Minibinder mutations against a bacterial pyridoxamine 5'-phosphate oxidase putative domain-containing protein

Target sequence: MNMTKTHFKKVFNSPYLSSSDLEGMINLTIKHVRQEPDKTKRTKELFNTAYFVESALPDGLPLKPMILNVTNSKMVVSFTNSKYIEDWANIPVSIYVLENVRIGRDVTEGLRISPNQPSKVLPLLTRDDPKFQKAIESYRANGNLNKVLERMTVSEEDQYFIAEQAEQAEQADKKDG

Starting binder sequence: QPLTAAERATAQLEQDLREMQIPLRMFLASGRDDAQARRQLRFIREEIAEMERELRERRRAMQ

Structure prediction before any mutation:
Amino acid sequence: MNMTKTHFKKVFNSPYLSSSDLEGMINLTIKHVRQEPDKTKRTKELFNTAYFVESALPDGLPLKPMILNVTNSKMVVSFTNSKYIEDWANIPVSIYVLENVRIGRDVTEGLRISPNQPSKVLPLLTRDDPKFQKAIESYRANGNLNKVLERMTVSEEDQYFIAEQAEQAEQADKKDG
Amino acid sequence: QPLTAAERATAQLEQDLREMQIPLRMFLASGRDDAQARRQLRFIREEIAEMERELRERRRAMQ
């Protein structure tokens, strides 16, 4: 406790990711972006709101969505080559804290998206995805997941599960034939 | 004295311009030079130039 730094804003419960939630740079994946009102304001003005694939920060705290300012939105445009938020899906980002942000006479902190994306992180394939059965079929046809892994991230657990399901299907076909 | 709405918008743009220098420097420091990297660098530079033009226009309108 005495050797831990605690950001004074930690007691203010914001529904959005803020600099107080981070200690340094973090790698996240934007799942999608929605244009929504800011829940902390009474205006109807819409803001680009990024939701992440990850559910928690590395320290176990819940991961909250992030409102993208103009600068951060431009970084996502630079990654996707699209100015349309419908195209902003499964975008790997590195997020850093920019300190000493001055707006007029005010000094604060803010979150910024690095122009340098982390290692390419392909969209996550989960068991409830309609494409999951196609992954099993691809494994059966090729003896590996190479074609799937070119386009999607698959957890090690699910890779083993796909291989197991493909073997079970192969054994079933042998019994029939 | 509190800033007017126009003064706040100008100050915000000035801050956004300063902030864009950071990703430009981070990008250049990465040493990337493939085709995607060149397109990204061009985009960043074009956005900075557009922001500079807008800032000049706002400053003229305030004088």
């Amino acid at each position: 406790m005495n050797m831990t730094k605690t950001h004074f804003k930690k007691v203010f419960n914001s529904p959005y990711l803020s600099s107080s939630d981070l200690e340094g740079m973090i790698n996240l994946t934007i799942k999608h972006v929605r244009q929504e009102p800011d829940k902390t304001k009474r205006t109807k003005e819409l803001f680009n709101t990024a939701y992440f694939v990850e559910s928690a920060l590395p320290d176990g705290l819940p991961l909250k969505p992030m409102i993208l300012n103009v600068t951060n939105s431009k970084m996502v445009v630079s990654f996707t080559n699209s100015k349309y938020i419908e195209d902003w899906a499964n975008i790997p980002v590195s997020i850093y804290v920019l300190e000493n942000v001055r707006i007029g006479r005010d000094v604060t902190e803010g979150l910024r998206i690095s122009p340098n994306q982390p290692s390419k992180v392909l969209p996550l394939l989960t068991r409830d995805d309609p494409k999951f059965q196609k992954a099993i079929e691809s494994y059966r046809a090729n003896g590996n997941l190479n074609k799937v892994l070119e386009r999607m991230t698959v957890s090690e657990e699910d890779q083993y599960f796909i291989a197991e399901q493909a073997e079970q299907a192969e054994q079933a076909d042998k019994k029939d034939g | 004295q509190p800033l007017t709405a126009a003064e706040r918008a100008t100050a915000q743009l000035e801050q956004d311009l300063r902030e864009m220098q950071i990703p430009l420097r981070m990008f250049l420091a990465s040493g990337r030079d493939d085709a995607q990297a060149r397109r990204q660098l061009r985009f960043i530079r074009e956005e900075i130039a557009e922001m500079e033009r807008e800032l000049r226009e706002r400053r003229r309108a305030m004088q």

All structures and outcomes here are computed predictions, and none is a measurement.

Mutant 1. M26E changes a residue in the binder's first helix that rests against the target's Tyr96, Ser114 and Pro115 and makes a backbone hydrogen bond to Asn116. It has essentially no effect on predicted binding, so the starting sequence remains the working design, the best so far and the basis for the next mutant. Glu26 keeps only the Pro115 contact, which suggests that the methionine's other contacts contribute little.

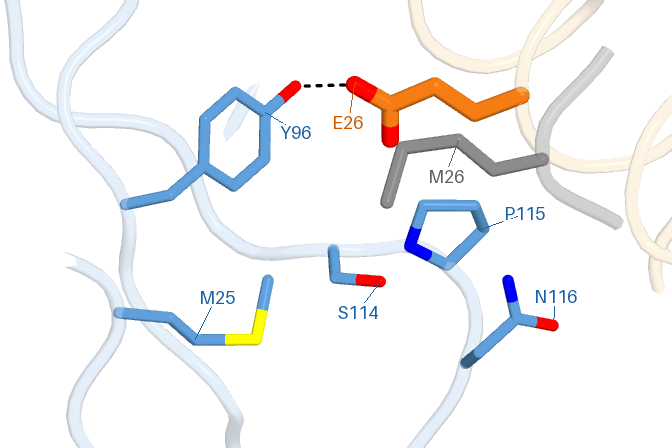
M26E beside the target's Tyr96, Ser114, Pro115 and Asn116, with the old side chain in gray, the new one in orange and target residues in blue. These views use one predicted model apiece and draw its polar contacts as dashes; the description keeps to bonds found in a majority of the models.

Mutant 2. F43Q replaces an aromatic ring in the binder's second helix that lies against Lys74, Val77 and Ser78 on a target helix. The modelled binder becomes far less sticky toward the target. No reliable bound arrangement emerges. A flexible, polar glutamine is probably a poor substitute for a broad ring covering the valine and the hydrocarbon part of the lysine.

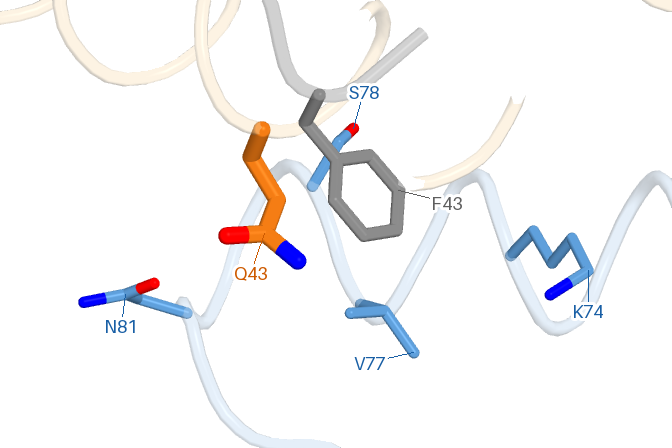
F43Q with the target's Lys74, Val77, Ser78 and Asn81.

Mutant 3. L3M/Q15D alters binder Leu3, a loop residue with no stable target contact, and Gln15, which sits in the first helix against the target's strand residues Val101 and Arg102. The pair is predicted to make a much poorer binder than the working design. The complex cannot be modelled with confidence. A short, charged aspartate beside the valine is the likelier cause, but the two mutations are not separated.

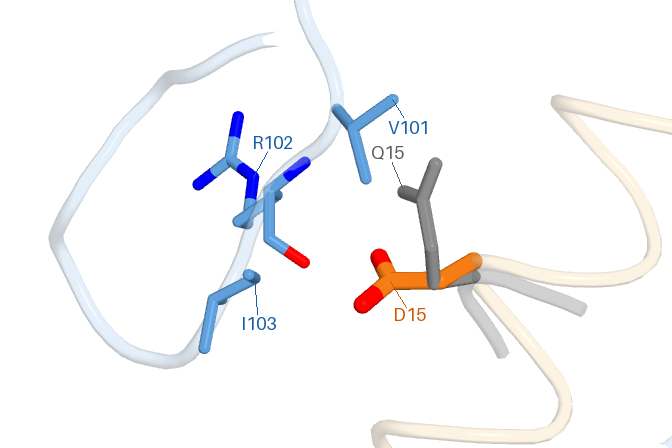
Q15D with the target's Val101, Arg102 and Ile103.

Mutant 4. Q1W/Q40N changes the binder's first residue, which has no lasting contact with the target, and Gln40 in its second helix. Gln40 touches the target's Ser78 and Phe79 and hydrogen bonds to both Ser78 and the backbone of Pro115. This mutant is expected to bind far less avidly than the working design, and its placement on the target is uncertain. Asparagine keeps the amide but is one carbon shorter, so it may fail to reach both partners. An effect of Trp1 cannot be excluded.

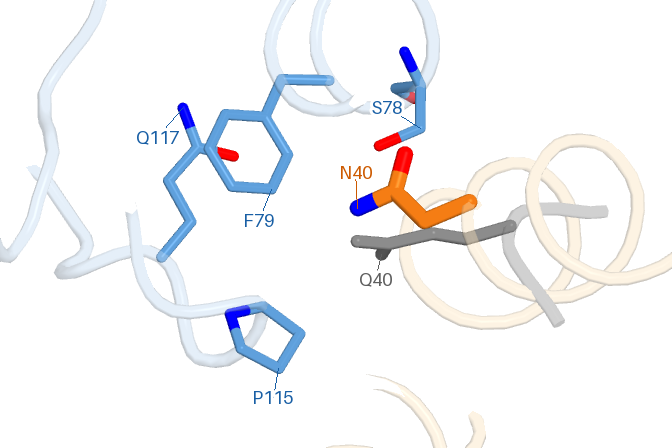
Q40N with the target's Ser78, Phe79, Pro115 and Gln117.

Mutant 5. Q40W, on its own, replaces the same binder glutamine that bridges the target's Ser78 and Pro115. It greatly weakens predicted binding, leaving no dependable model of the complex. Tryptophan is probably too bulky for this spot between the target's helix and loop, and it cannot reproduce the amide's hydrogen bonding.

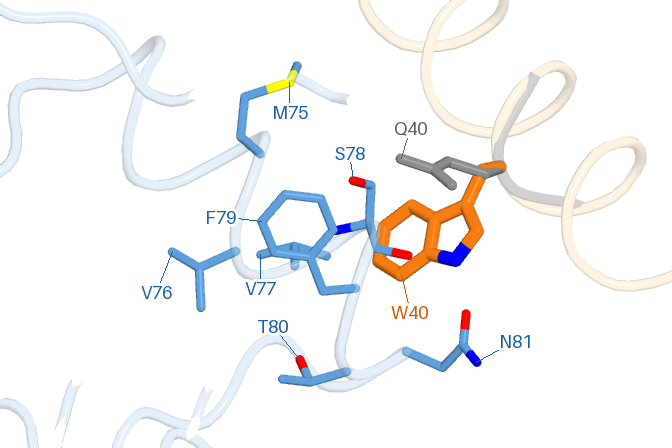
Q40W laid onto the earlier design's pose, with the target's Met75 through Asn81.

Mutant 6. E19Q neutralizes a glutamate in the binder's first helix that touches the target's Leu98 and forms a salt bridge with Arg112. The mutation is predicted to render the binder much less sticky. No convincing bound position is found. Because glutamine is nearly the same size and shape, the lost charge pairing with Arg112 is the most likely explanation.

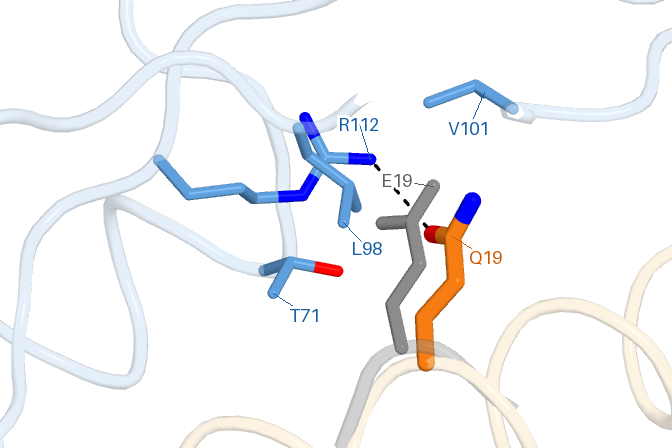
E19Q with the target's Thr71, Leu98, Val101 and Arg112.

Mutant 7. P23F replaces a proline within the binder's first helix that contacts the target's Met75 and Pro115. The result is predicted to be a far better binder, and it becomes the working design. Phe23 keeps both contacts and adds Thr71 and Arg112, while binder Gln12 now meets the target's Ile103. The ring probably fills space between the target's helix, strand and loop that proline leaves open. Removing proline also restores a backbone NH, which may steady the binder's helix.

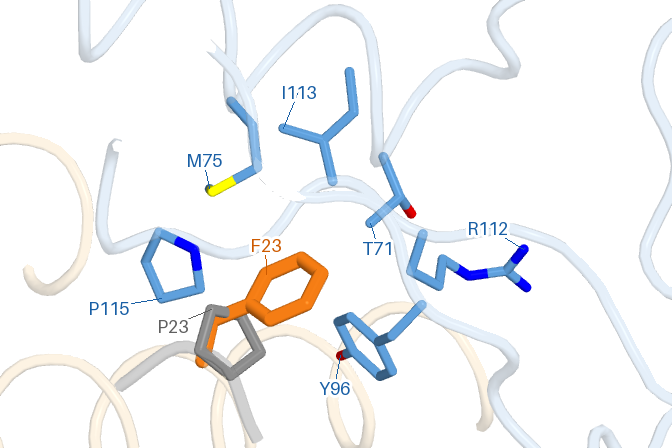
P23F with the target's Thr71, Met75, Tyr96, Arg112, Ile113 and Pro115.

Mutant 8. F27L trims a side chain one helical turn further along the binder, where phenylalanine leans on the target's Pro115. The F27L mutant is expected to bind more avidly than the working design and takes its place. Leu27 only grazes Pro115 and Asn116. Elsewhere, binder Arg8 gains contact with the target's Ile103 and binder Ile44 with Met75, while binder Gln36 loses a hydrogen bond to Asn81. Leucine's own contacts do not explain the gain, but a smaller residue may let the helices settle more closely.

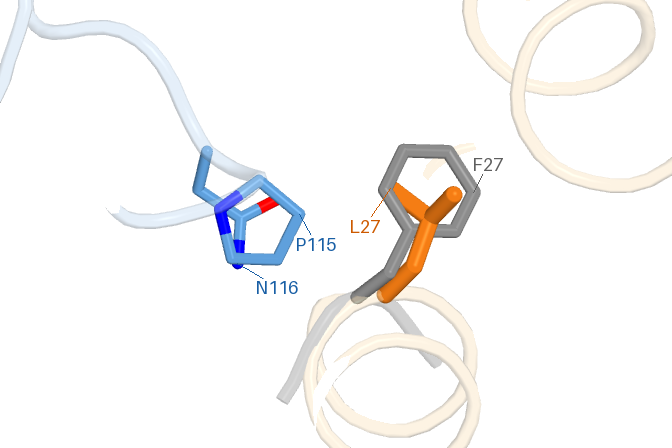
F27L with the target's Pro115 and Asn116.

Mutant 9. A11G removes the methyl group with which Ala11, in the binder's first helix, touches the target's Ile103. It sharply weakens binding in the prediction. Gly11 has no stable contact, binder Arg8 and Gln15 both lose Ile103, and Arg8 loses a salt bridge to the target's Asp106. New contacts by binder Arg18, Phe23 and Arg32 do not compensate. The methyl probably helps hold this end of the helix against Ile103, and glycine may also loosen the helix itself.

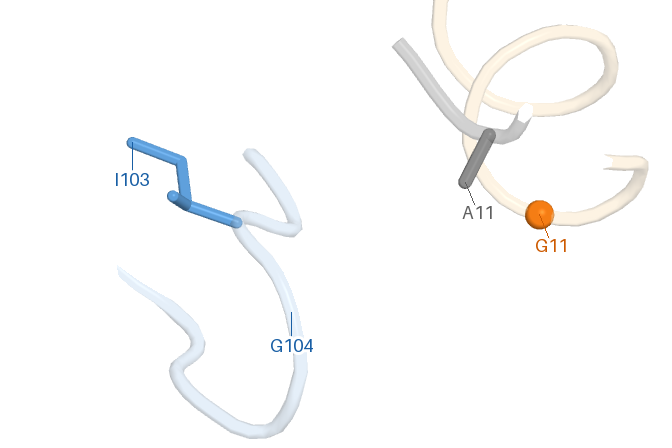
A11G with the target's Ile103 and Gly104.

Mutant 10. A11S/E19F changes binder Ala11, next to the target's Ile103, and Glu19, which touches Leu98 and pairs with Arg112. Together they leave the modelled binder far less sticky, with no trustworthy position on the target. Phenylalanine cannot make the salt bridge, which fits the E19Q result. Serine also puts a polar group beside Ile103, so the loss cannot be assigned to either mutation.

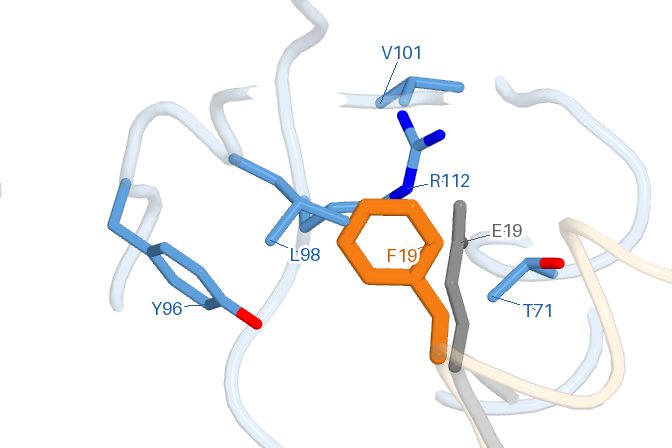
E19F laid onto the earlier design's pose, with the target's Thr71, Tyr96, Leu98, Val101 and Arg112.

Mutant 11. F43V puts a small, branched side chain in place of the binder ring covering the target's Lys74, Val77 and Ser78. Against the working design, it is predicted to give a poorer binder. Val43 reaches only Ser78, and binder Met20 and Ile44 lose contact with Met75, although binder Asp16 and Glu19 pick up Thr71. Taken with F43Q, this suggests that the position needs both nonpolar character and reach.

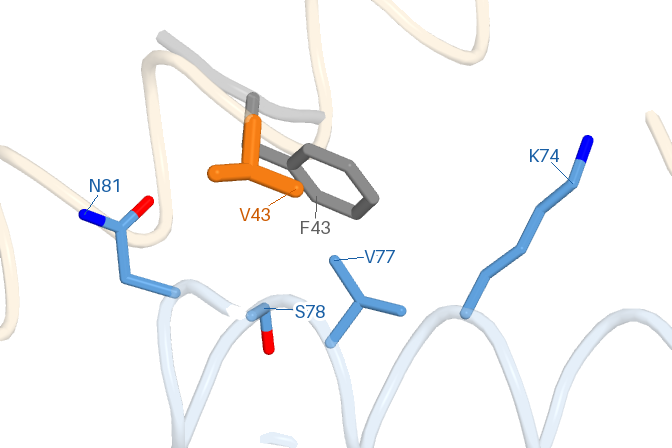
F43V with the target's Lys74, Val77, Ser78 and Asn81.

Mutant 12. A11S, now alone, adds a hydroxyl to the binder methyl that touches the target's Ile103. This mutant is expected to bind much less avidly than the working design. Ser11 makes no lasting contact, and binder Arg8 and Gln15 lose the same partners as with glycine, despite new contacts by binder Arg18, Leu27 and Ser30. The shared pattern points to a need for nonpolar surface against Ile103. It also means that the large drop in mutant 10 need not come from E19F.

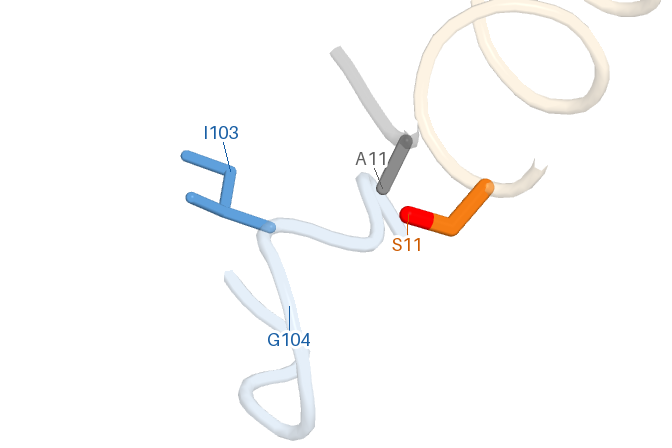
A11S with the target's Ile103 and Gly104.

Mutant 13. Q1R/A11F changes binder Gln1, which has no regular target partner, and enlarges Ala11 beside the target's Ile103. The pair improves predicted binding and is carried forward as the working design. Phe11 covers both Ile103 and Gly104, while Arg1 still has no stable contact. Binder Asp16 and Glu19 engage the target's Thr71, the latter with a hydrogen bond, and binder Arg8 gives up its salt bridge to Asp106. The larger nonpolar surface at position 11 is a plausible cause, though neither mutation is tested alone.

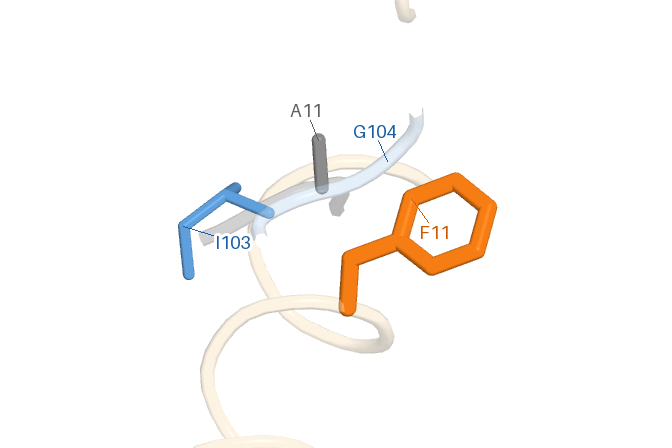
A11F with the target's Ile103 and Gly104.

Mutant 14. R39S shortens a residue in the binder's second helix that just brushes the target's loop residue Asn81. The modelled binder is about as sticky as before, and the working design keeps Arg39. Ser39 forms a hydrogen bond to Asn81. Such a bond at the edge of the interface probably offers little over hydrogen bonding to water.

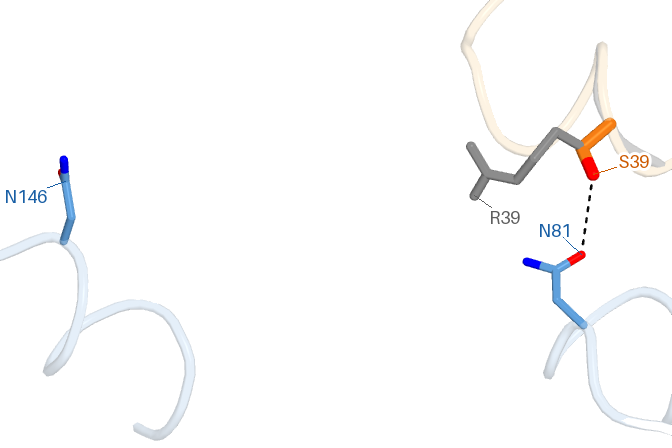
R39S with the target's Asn81 and Asn146.

Mutant 15. F11E/R32K replaces binder Phe11, which lies on the target's Ile103 and Gly104, and Arg32, a binder loop residue hydrogen bonded to the target's Asn116. The prediction is a much poorer binder than the working design. Glu11 trades the nonpolar contacts for a hydrogen bond to the Gly104 backbone, and Lys32 only skims Asn116 and Gln117. Binder Asp16 loses its Thr71 contact, and hydrogen bonds from binder Glu19 to Thr71 and binder Arg18 to the Arg102 backbone disappear. A charge beside Ile103 is likely unfavorable, in line with the other position 11 mutants, but R32K may share the cost.

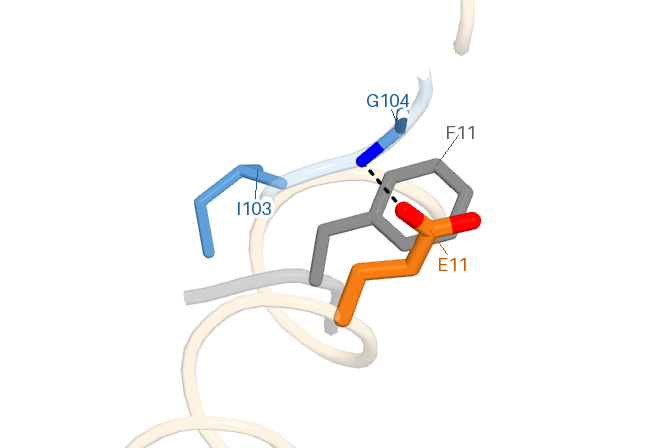
F11E with the target's Ile103 and Gly104.

Mutant 16. Q40E swaps an amide for a carboxylate where the binder hydrogen bonds to the target's Ser78 and Pro115 backbone, next to Phe79. The Q40E mutant is expected to bind far less avidly than the working design, and no credible complex results. Glutamate has the same reach but cannot donate a hydrogen bond to a backbone carbonyl. With the asparagine and tryptophan results, this suggests that both glutamine's size and its neutral amide matter.

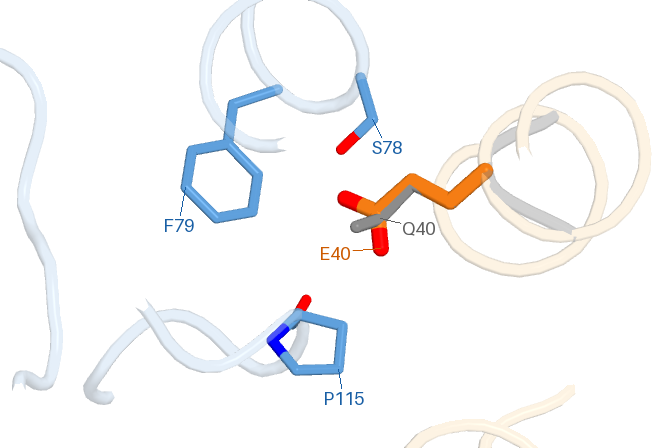
Q40E laid onto the earlier design's pose, with the target's Ser78, Phe79 and Pro115.

Mutant 17. Q12M/F43D changes binder Gln12, which touches the target's Ile103 from the first helix, and Phe43, which covers Lys74, Val77 and Ser78. The pair greatly weakens predicted binding and leaves the bound arrangement unresolved. A short, charged residue at position 43 probably costs the ring's packing even with Lys74 nearby, as F43Q and F43V would suggest. The effect of Q12M alone is unknown.

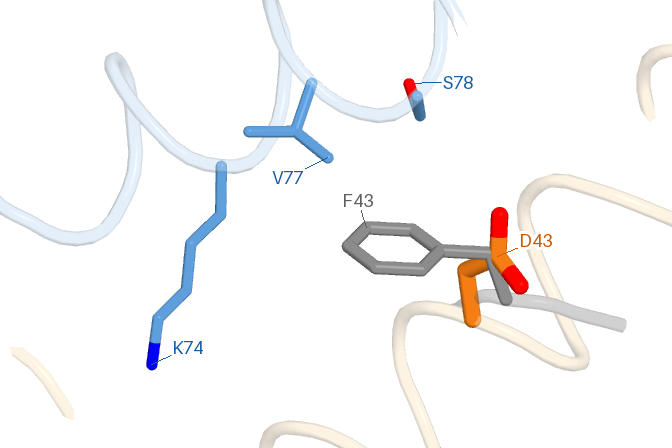
F43D with the target's Lys74, Val77 and Ser78.

The best design overall is mutant 13, which carries Q1R/A11F/P23F/F27L. It is predicted to bind far better than the starting design, with a confidently modelled interface.

Final binder sequence: RPLTAAERATFQLEQDLREMQIFLRMLLASGRDDAQARRQLRFIREEIAEMERELRERRRAMQ

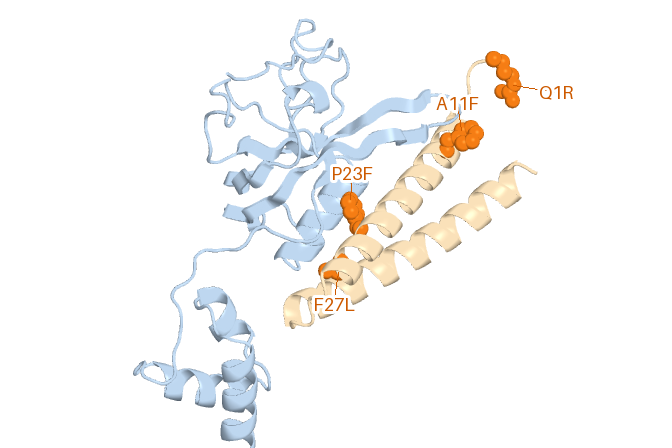
The whole final complex, with the target in pale blue, the binder in pale orange and the side chains that differ from the start as orange spheres.

The predictions favor a binder with nonpolar side chains at three sites on this target. Phenylalanine at binder position 23 spans the target's Thr71, Met75, Arg112 and Pro115, and phenylalanine at 43 covers Lys74, Val77 and Ser78. Position 11 needs a nonpolar group against Ile103, where alanine serves and phenylalanine appears better, though it is only tested alongside Q1R. Size is not an advantage everywhere, since leucine is preferred to phenylalanine at 27, beside Pro115.

Two polar binder residues are favored just as they are: Glu19, whose charge pairs with the target's Arg112, and Gln40, whose amide links Ser78 to the Pro115 backbone. Gln15 and Arg32 are worth keeping on weaker evidence from double mutants. Positions 26 and 39 each tolerate the one substitution tried. The predictions argue against glycine or polar residues at 11, small or polar residues at 43, proline at 23, loss of the charge at 19, and a shorter, bulkier or charged side chain at 40.